The surface that this nanobody covers is made of a short stretch of helix, a neighbouring patch of β-sheet and the loops around them. It mixes acidic side chains with hydrophobic ones, and it belongs to a GNAT family N-acetyltransferase from Vibrionales, of which the sequence here may be a single domain.

Target: MLKIKIDLHKEEISWVTEIRQLNSDILHRHILPKLQHHSYLIDFEFNERESIGTIVSGNGNTLGHFTLL

Starting nanobody: DVQLVESGGGLVQPGGSLRLSCAASGFTFSSYYMGWFRQAPGKEREFIGAISRDGSITYYAVSEKGRFTISRDNSKNTLYLQMNSLRPEDTAVYYCAAKSNPLSLTLPEKYDYWGQGTLVTVSS

Backbone model:
């Protein structure tokens, strides 16, 4: 199990959760229900060196971040 | 030797439908996320959508507005794109692509393998 902290900028919330794998399906399941606008395409980018991820919208805007703990 | 081979492209009138297929070989198909992209002349390669390893979750570009459906059959090593209500602006070369990395689904540069493409022309 991986422990991650998720921060959503517009919603002004942060939480910690455990996931089995760092993949798009699992991240969508945890993040999409907490977004104010649910019909976005969202994608995830990850910097292995810094262990930090970025949550991006289909139009390129940063929606938040996630961090491996 | 990895191969992705698209088929099903052709000439279709506006409002018509096409079903594209992508036959995969040379890798464990069920271990890969699959994506569809298209490229019109003079434009960058555009994300259409992606599908999870087991086919249970699909991801679509907002611009598609429910006209396109992605599916896969892991028993046949085949990816599909059903396109309905086609418009002249859908004219492009359509590519399937595969990635083992489960993130960055919308970024063409993050895909490991690409097909050679199939041309779809929407014109009267």
């Amino acid at each position: 199990m991986l422990k991650i902290k998720i921060d959503l900028h517009k919603e002004e919330i942060s939480w910690v959760t455990e996931i089995r794998q760092l993949n798009s399906d699992i991240l969508h399941r945890h993040i999409l229900p907490k977004l104010q606008h649910h019909s976005y395409l969202i994608d995830f980018e990850f910097n292995e060196r810094e262990s930090i991820g970025t949550i991006v919208s289909g139009n390129g805007n940063t929606l938040g971040h996630f961090t491996l703990l | 030797d990895v191969q992705l081979v698209e088929s099903g492209g052709g000439l279709v009138q506006p409002g018509g439908s096409l079903r594209l297929s992508c036959a995969a070989s040379g890798f464990t198909f069920s271990s890969y996320y699959m994506g569809w992209f298209r490229q019109a002349p003079g434009k960058e390669r555009e994300f259409i959508g992606a599908i999870s390893r087991d086919g249970s979750i699909t991801y679509y570009a907002v611009s598609e507005k429910g006209r396109f459906t992605i599916s896969r059959d892991n028993s046949k090593n085949t990816l599909y794109l059903q396109m309905n209500s086609l418009r002249p602006e859908d004219t492009a070369v359509y590519y399937c692509a595969a990635k083992s990395n489960p993130l960055s689904l919308t970024l063409p540069e993050k895909y490991d393998y690409w097909g050679q493409g199939t041309l779809v022309t929407v014109s009267s």

The target's helix presents S24, D25, L27 and H28, with L22 and N23 in the loop just before it, and a strand presents L41, D43, F44, E45 and F46. The binder's CDR3, from P102 to L107, spans both elements and hydrogen-bonds to them through its backbone. Binder Y33 in CDR1 and I57 and Y59 in CDR2 gather around target D25, while the binder's framework F47 rests against target L41.

All structures and binding changes here are computed, not measured. Each trial mutates the best design so far, called the parent.

## Trial 1: Y33G+L107R

Versus the parent, the Y33G+L107R variant is predicted to be a far weaker binder. In the parent, binder Y33 lies against target D25 and hydrogen-bonds to it, and binder L107 leans on target E45. Glycine removes the tyrosine side chain entirely, while arginine brings a positive charge near an acid. The variant cannot be placed reliably on the target, and this trial alone cannot divide the blame. The starting design remains the parent.

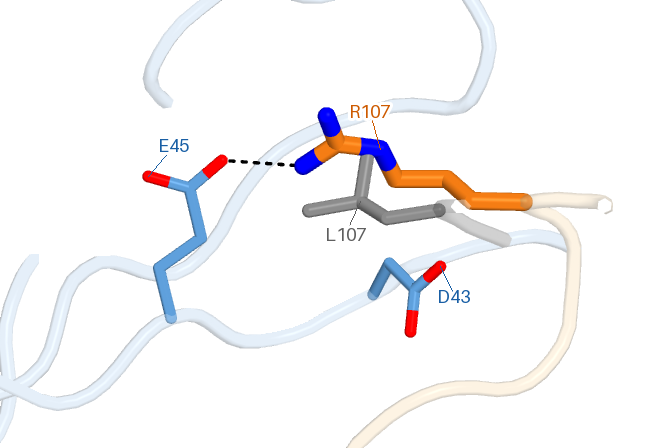
Binder L107R beside target D43 and E45, with the old side chain in gray, the new one in orange and the target residues in blue. Only one of the repeated predictions is pictured each time, with dashes for its possible hydrogen bonds; the description keeps to bonds found in a majority of the models.

## Trial 2: L103F+T106I

L103F+T106I — predicted call: better. Binder L103 sits among target L22, N23, F44 and F46. Phenylalanine keeps these neighbours and also reaches target L27, which suggests that the ring fills this largely hydrophobic pocket more completely. At binder position 106, isoleucine gives up threonine's side-chain hydrogen bond to target D43, but keeps the backbone bond and the contact with target L41 and D43.

Elsewhere, binder Y59 gains a hydrogen bond to the backbone of target S24, binder S104 loses its side-chain bond to the backbone of target F44, and binder L107 eases off target E45. The gain belongs to the pair, and both mutations are carried forward.

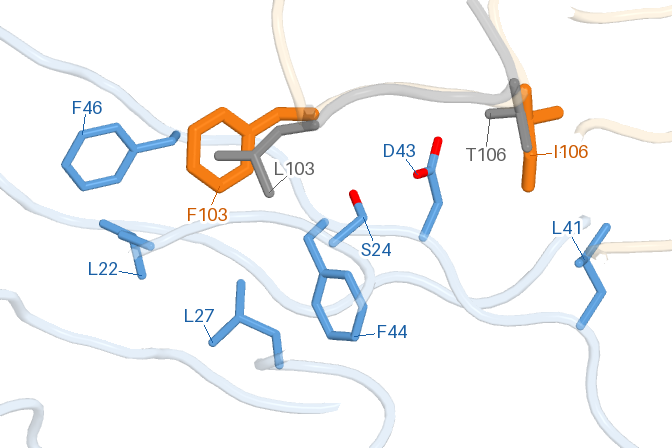
Binder L103F+T106I among target L22, S24, L27, L41, D43, F44 and F46.

## Trial 3: F103M+L105N

After F103M+L105N, the binder is expected to hold the target far more loosely than the parent does. Methionine replaces the ring in the pocket with a flexible chain. Asparagine puts a polar amide where binder L105 lies against target S24, its backbone bonded to target D43. Either change could cost nonpolar contact, but there is no dependable model of the complex to check. Neither is kept.

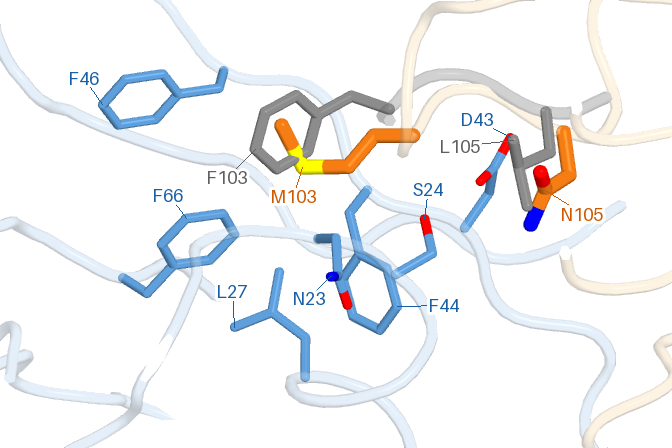
Binder F103M+L105N with target N23, S24, L27, D43, F44, F46 and F66.

## Trial 4: I57H

Versus the parent, the I57H variant is predicted to be the stronger binder. In the parent, this CDR2 isoleucine touches target D25 and R29, whereas histidine touches only D25. Binder Y59 also loses its bond to the backbone of target S24, so the contacts do not explain the gain. A polar ring may suit these charged surroundings better than a hydrocarbon, although no new hydrogen bond appears. H57 joins the parent.

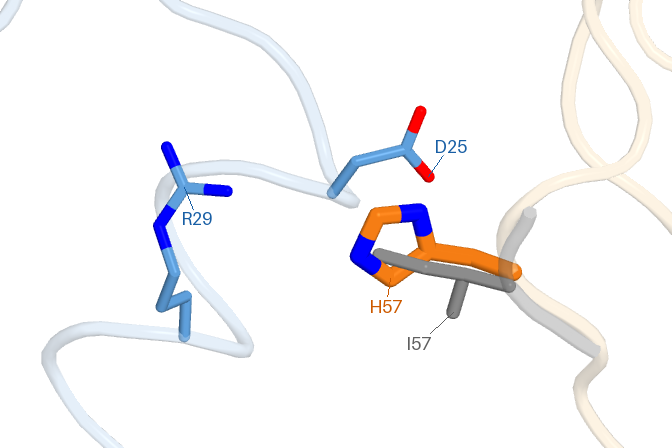
Binder I57H next to target D25 and R29.

## Trial 5: S52E+F103W

S52E+F103W — predicted call: far worse. Binder S52, in CDR2, only grazes target D25, and glutamate there would bring one negative charge toward another. Tryptophan at binder position 103 may be too bulky for the pocket that holds phenylalanine. Both explanations are inferences, since the variant has no trustworthy bound structure and the mutations arrive together. The parent stands.

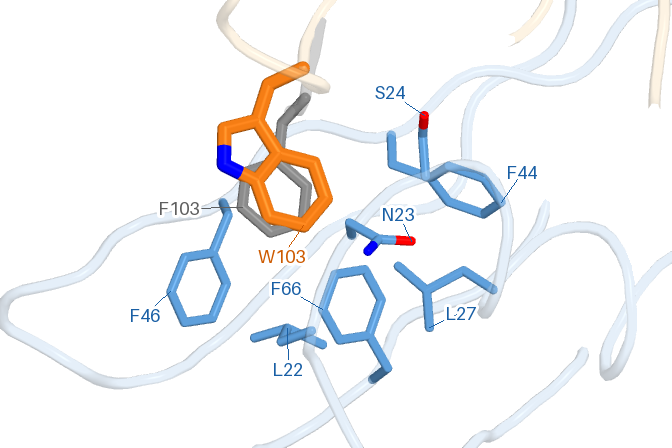
Binder F103W with target L22, N23, S24, L27, F44, F46 and F66.

## Trial 6: R53K+F103V

After R53K+F103V, the modelled hold on the target is much looser than the parent's. Binder R53, in CDR2, makes only marginal contact with target N23, and lysine preserves its charge. Valine is much shorter than binder F103 and would probably leave space between target L22, L27, F44 and F46. That makes it the likelier cause, though it is not isolated and the variant's placement is uncertain. Both mutations are dropped.

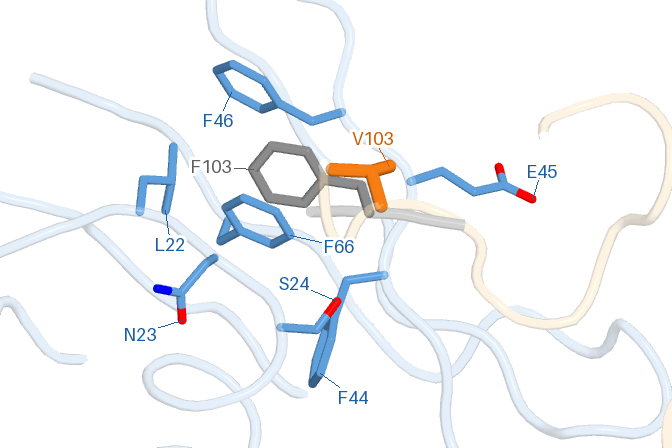
Binder F103V, with the variant laid onto the earlier design's pose, near target L22, N23, S24, F44, E45, F46 and F66.

## Trial 7: P102I+F103M

Compared with the parent, P102I+F103M is computed to bind far more weakly. Binder P102 rests on target N23, and its backbone hydrogen-bonds to target S24. Proline restricts the backbone, so isoleucine may loosen the loop just where methionine removes the aromatic ring. No convincing complex emerges, and the parent is unchanged. F103M has now appeared in two unfavourable pairs, which is suggestive but does not isolate it.

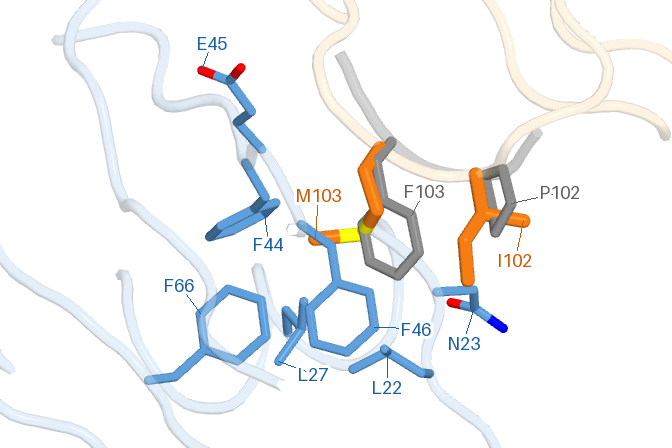
Binder P102I+F103M with target L22, N23, L27, F44, E45, F46 and F66.

## Trial 8: Y33S+Y59D

Y33S+Y59D — predicted call: far worse. Both binder tyrosines hydrogen-bond to target D25, and Y59 also lies against target H28. Serine keeps a hydroxyl but probably lacks the reach, while aspartate offers an acid to a partner that is already acidic. The new contacts cannot be read with confidence, and the parent keeps both tyrosines.

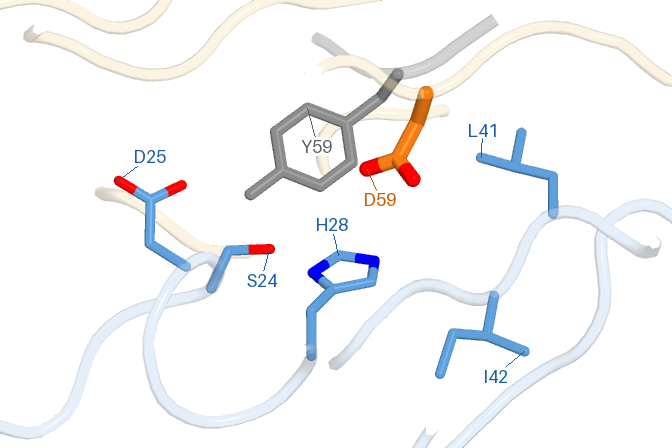
Binder Y59D near target S24, D25, H28, L41 and I42.

## Trial 9: L105R

After L105R, the binder is predicted to grip the target far more loosely than the parent does. This single mutation shows that binder position 105 matters in its own right. Leucine lies between helix and strand, its side chain against target S24 and its backbone bonded to target D43. The arginine variant finds no reliable fit, perhaps because a long, charged side chain cannot be accommodated there even with acids nearby. L105 stays.

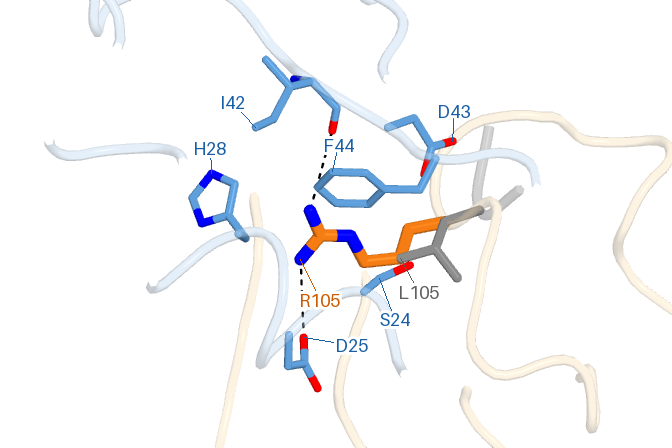
Binder L105R among target S24, D25, H28, I42, D43 and F44.

## Trial 10: R53T+S104F

Versus the parent, R53T+S104F is expected to be much the weaker binder. Threonine shortens binder R53, which only brushes target N23. Binder S104 makes a backbone-to-backbone hydrogen bond with target F44, and a phenyl ring could obstruct the close approach that this needs. Without a credible bound structure, the two effects remain unresolved. Neither mutation goes forward.

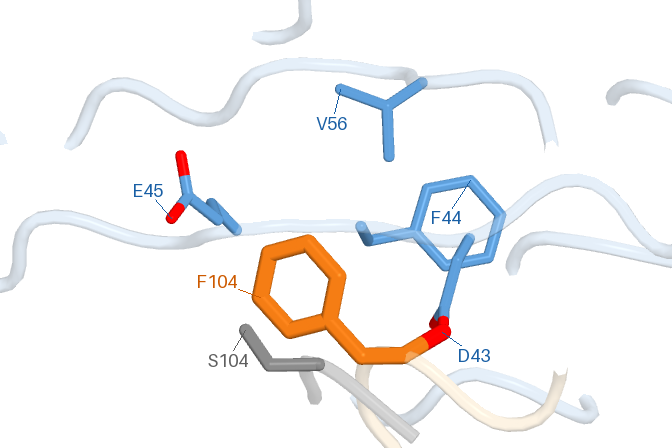
Binder S104F beside target D43, F44, E45 and V56.

## Trial 11: L107R

L107R — predicted call: better. In the parent, binder L107 hardly reaches target D43 and E45. Arginine forms a salt bridge with E45, so a nonpolar side chain with little to do gives way to one that complements the acidic strand. R107 is carried forward.

The same mutation is part of the large predicted loss in trial 1. That loss now points toward Y33G, although the two parents differ. A useful mutation can be hidden by its companion.

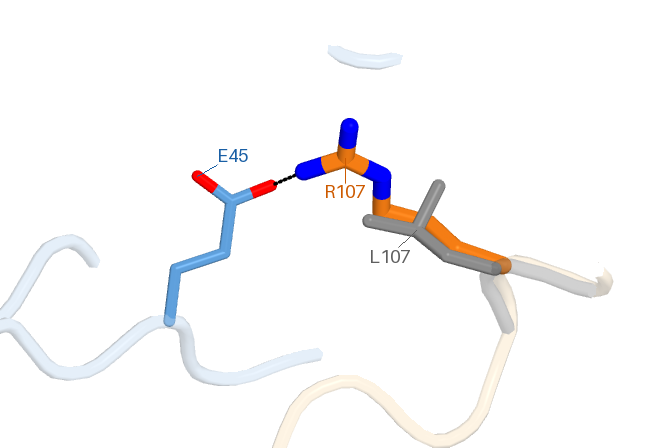
Binder L107R with target E45.

## Trial 12: Y33N

After Y33N, the computed hold on the target is far looser than the parent's. Asparagine can form hydrogen bonds, but it has neither the length nor the broad ring with which binder Y33 meets target D25. The variant's position on the target is uncertain, and it is set aside. With position 33 changed alone, the inference is that a polar group is not enough and that tyrosine's reach or shape matters too.

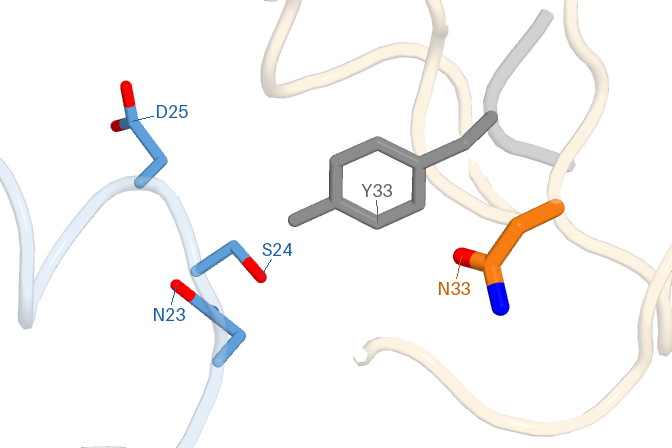
Binder Y33N near target N23, S24 and D25.

## Trial 13: L105F

Against the parent, L105F is predicted to be a far weaker binder. Locally little changes, since phenylalanine still touches target S24 and keeps the backbone bond to target D43. The losses are elsewhere: binder Y33 no longer touches or hydrogen-bonds to target D25, and binder Y59 loses its bond to that residue's backbone. The larger ring may wedge the helix away from the tyrosines. Leucine is retained.

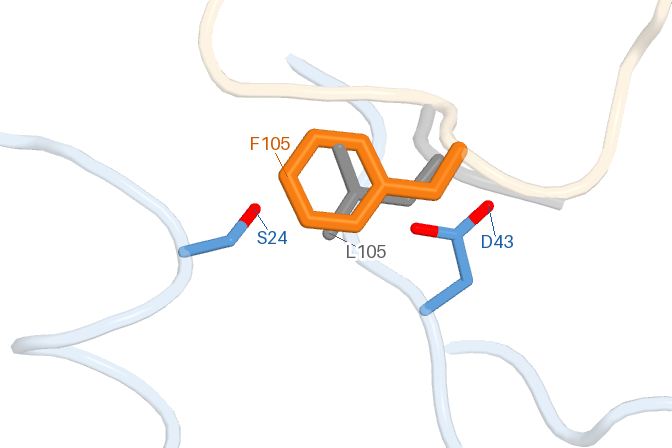
Binder L105F with target S24 and D43.

## Trial 14: S104R

S104R — predicted call: far worse. Binder S104 bonds to target F44 through its backbone, which arginine could in principle also do, yet no well-defined complex results. As with phenylalanine in trial 10, a large side chain may keep the two backbones apart. The neighbouring target acids D43 and E45 evidently do not compensate, and serine stays.

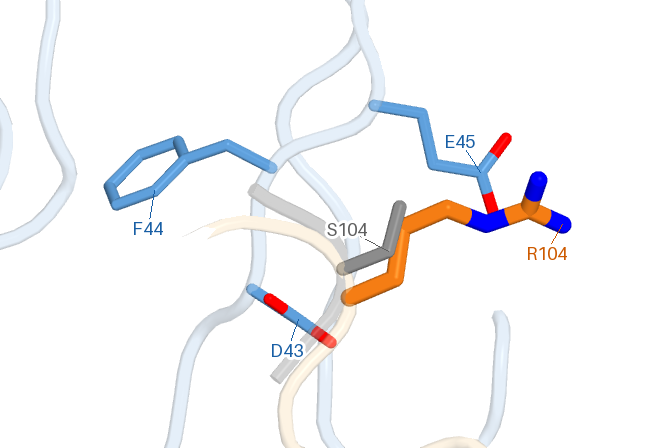
Binder S104R beside target D43, F44 and E45.

## Trial 15: Y33I+Y59R

After Y33I+Y59R, the binder is expected to hold on much more loosely than the parent. Isoleucine cannot supply binder Y33's hydrogen bond to target D25. Binder Y59 bonds to both the side chain and the backbone of target D25 and lies against D25 and H28, an arrangement that arginine may not reproduce despite its favourable charge. The modelled complex is too uncertain to separate these effects, and both mutations are discarded.

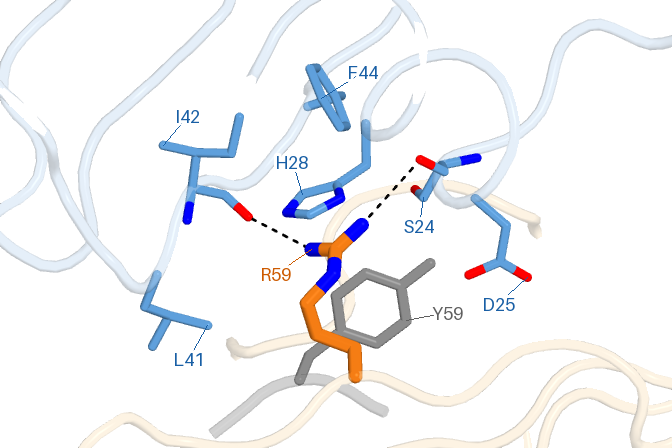
Binder Y59R with target S24, D25, H28, L41, I42 and F44.

## Trial 16: R107K

Versus the parent, the R107K variant is predicted to be about as good a binder. Lysine keeps the salt bridge from binder position 107 to target E45. This suggests that a positive charge on a long side chain matters more here than arginine's particular shape. With no clear gain, the parent keeps R107.

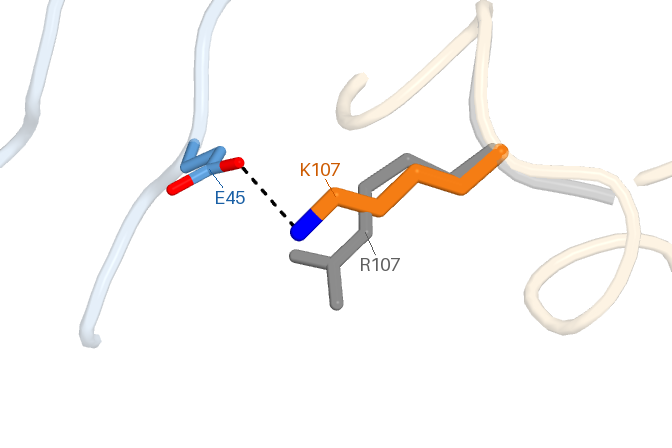
Binder R107K with target E45.

## The best design

The best design is the one from trial 11. It carries I57H+L103F+T106I+L107R and is predicted to bind far better than the start, with a confidently modelled interface.

Final nanobody: DVQLVESGGGLVQPGGSLRLSCAASGFTFSSYYMGWFRQAPGKEREFIGAISRDGSHTYYAVSEKGRFTISRDNSKNTLYLQMNSLRPEDTAVYYCAAKSNPFSLIRPEKYDYWGQGTLVTVSS

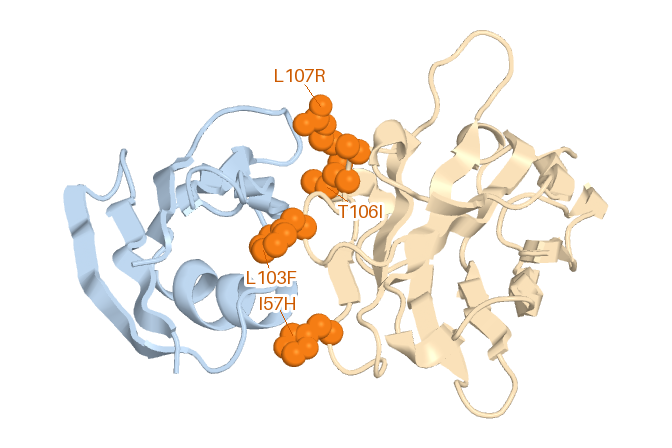
The whole final complex, with the target in pale blue, the binder in pale orange and the side chains that differ from the start as orange spheres.

## What this target wants

The predictions favor a CDR3 whose backbone hydrogen-bonds to target S24, D43 and F44, with side chains sized to fit. The preferred binder has P102, a small serine at 104 and leucine at 105. It puts F103 in the hydrophobic pocket and I106 against target L41, D43 and G58, two choices supported only as a pair. At binder position 107, either arginine or lysine complements target E45.

Around target D25, the predictions favor binder Y33 and Y59, with histidine over isoleucine at 57. The evidence is firmer for Y33, since Y59, like P102, is changed only alongside another residue. Binder F47 stays against target L41 and is untested.

They disfavor replacing binder Y33 or putting larger side chains at 104 or 105, and every pair that replaces F103 fares poorly. Positive charge is not a general remedy for this acidic surface: it is predicted to help at 107, where it meets a specific partner, while arginine at 104 or 105 is best avoided.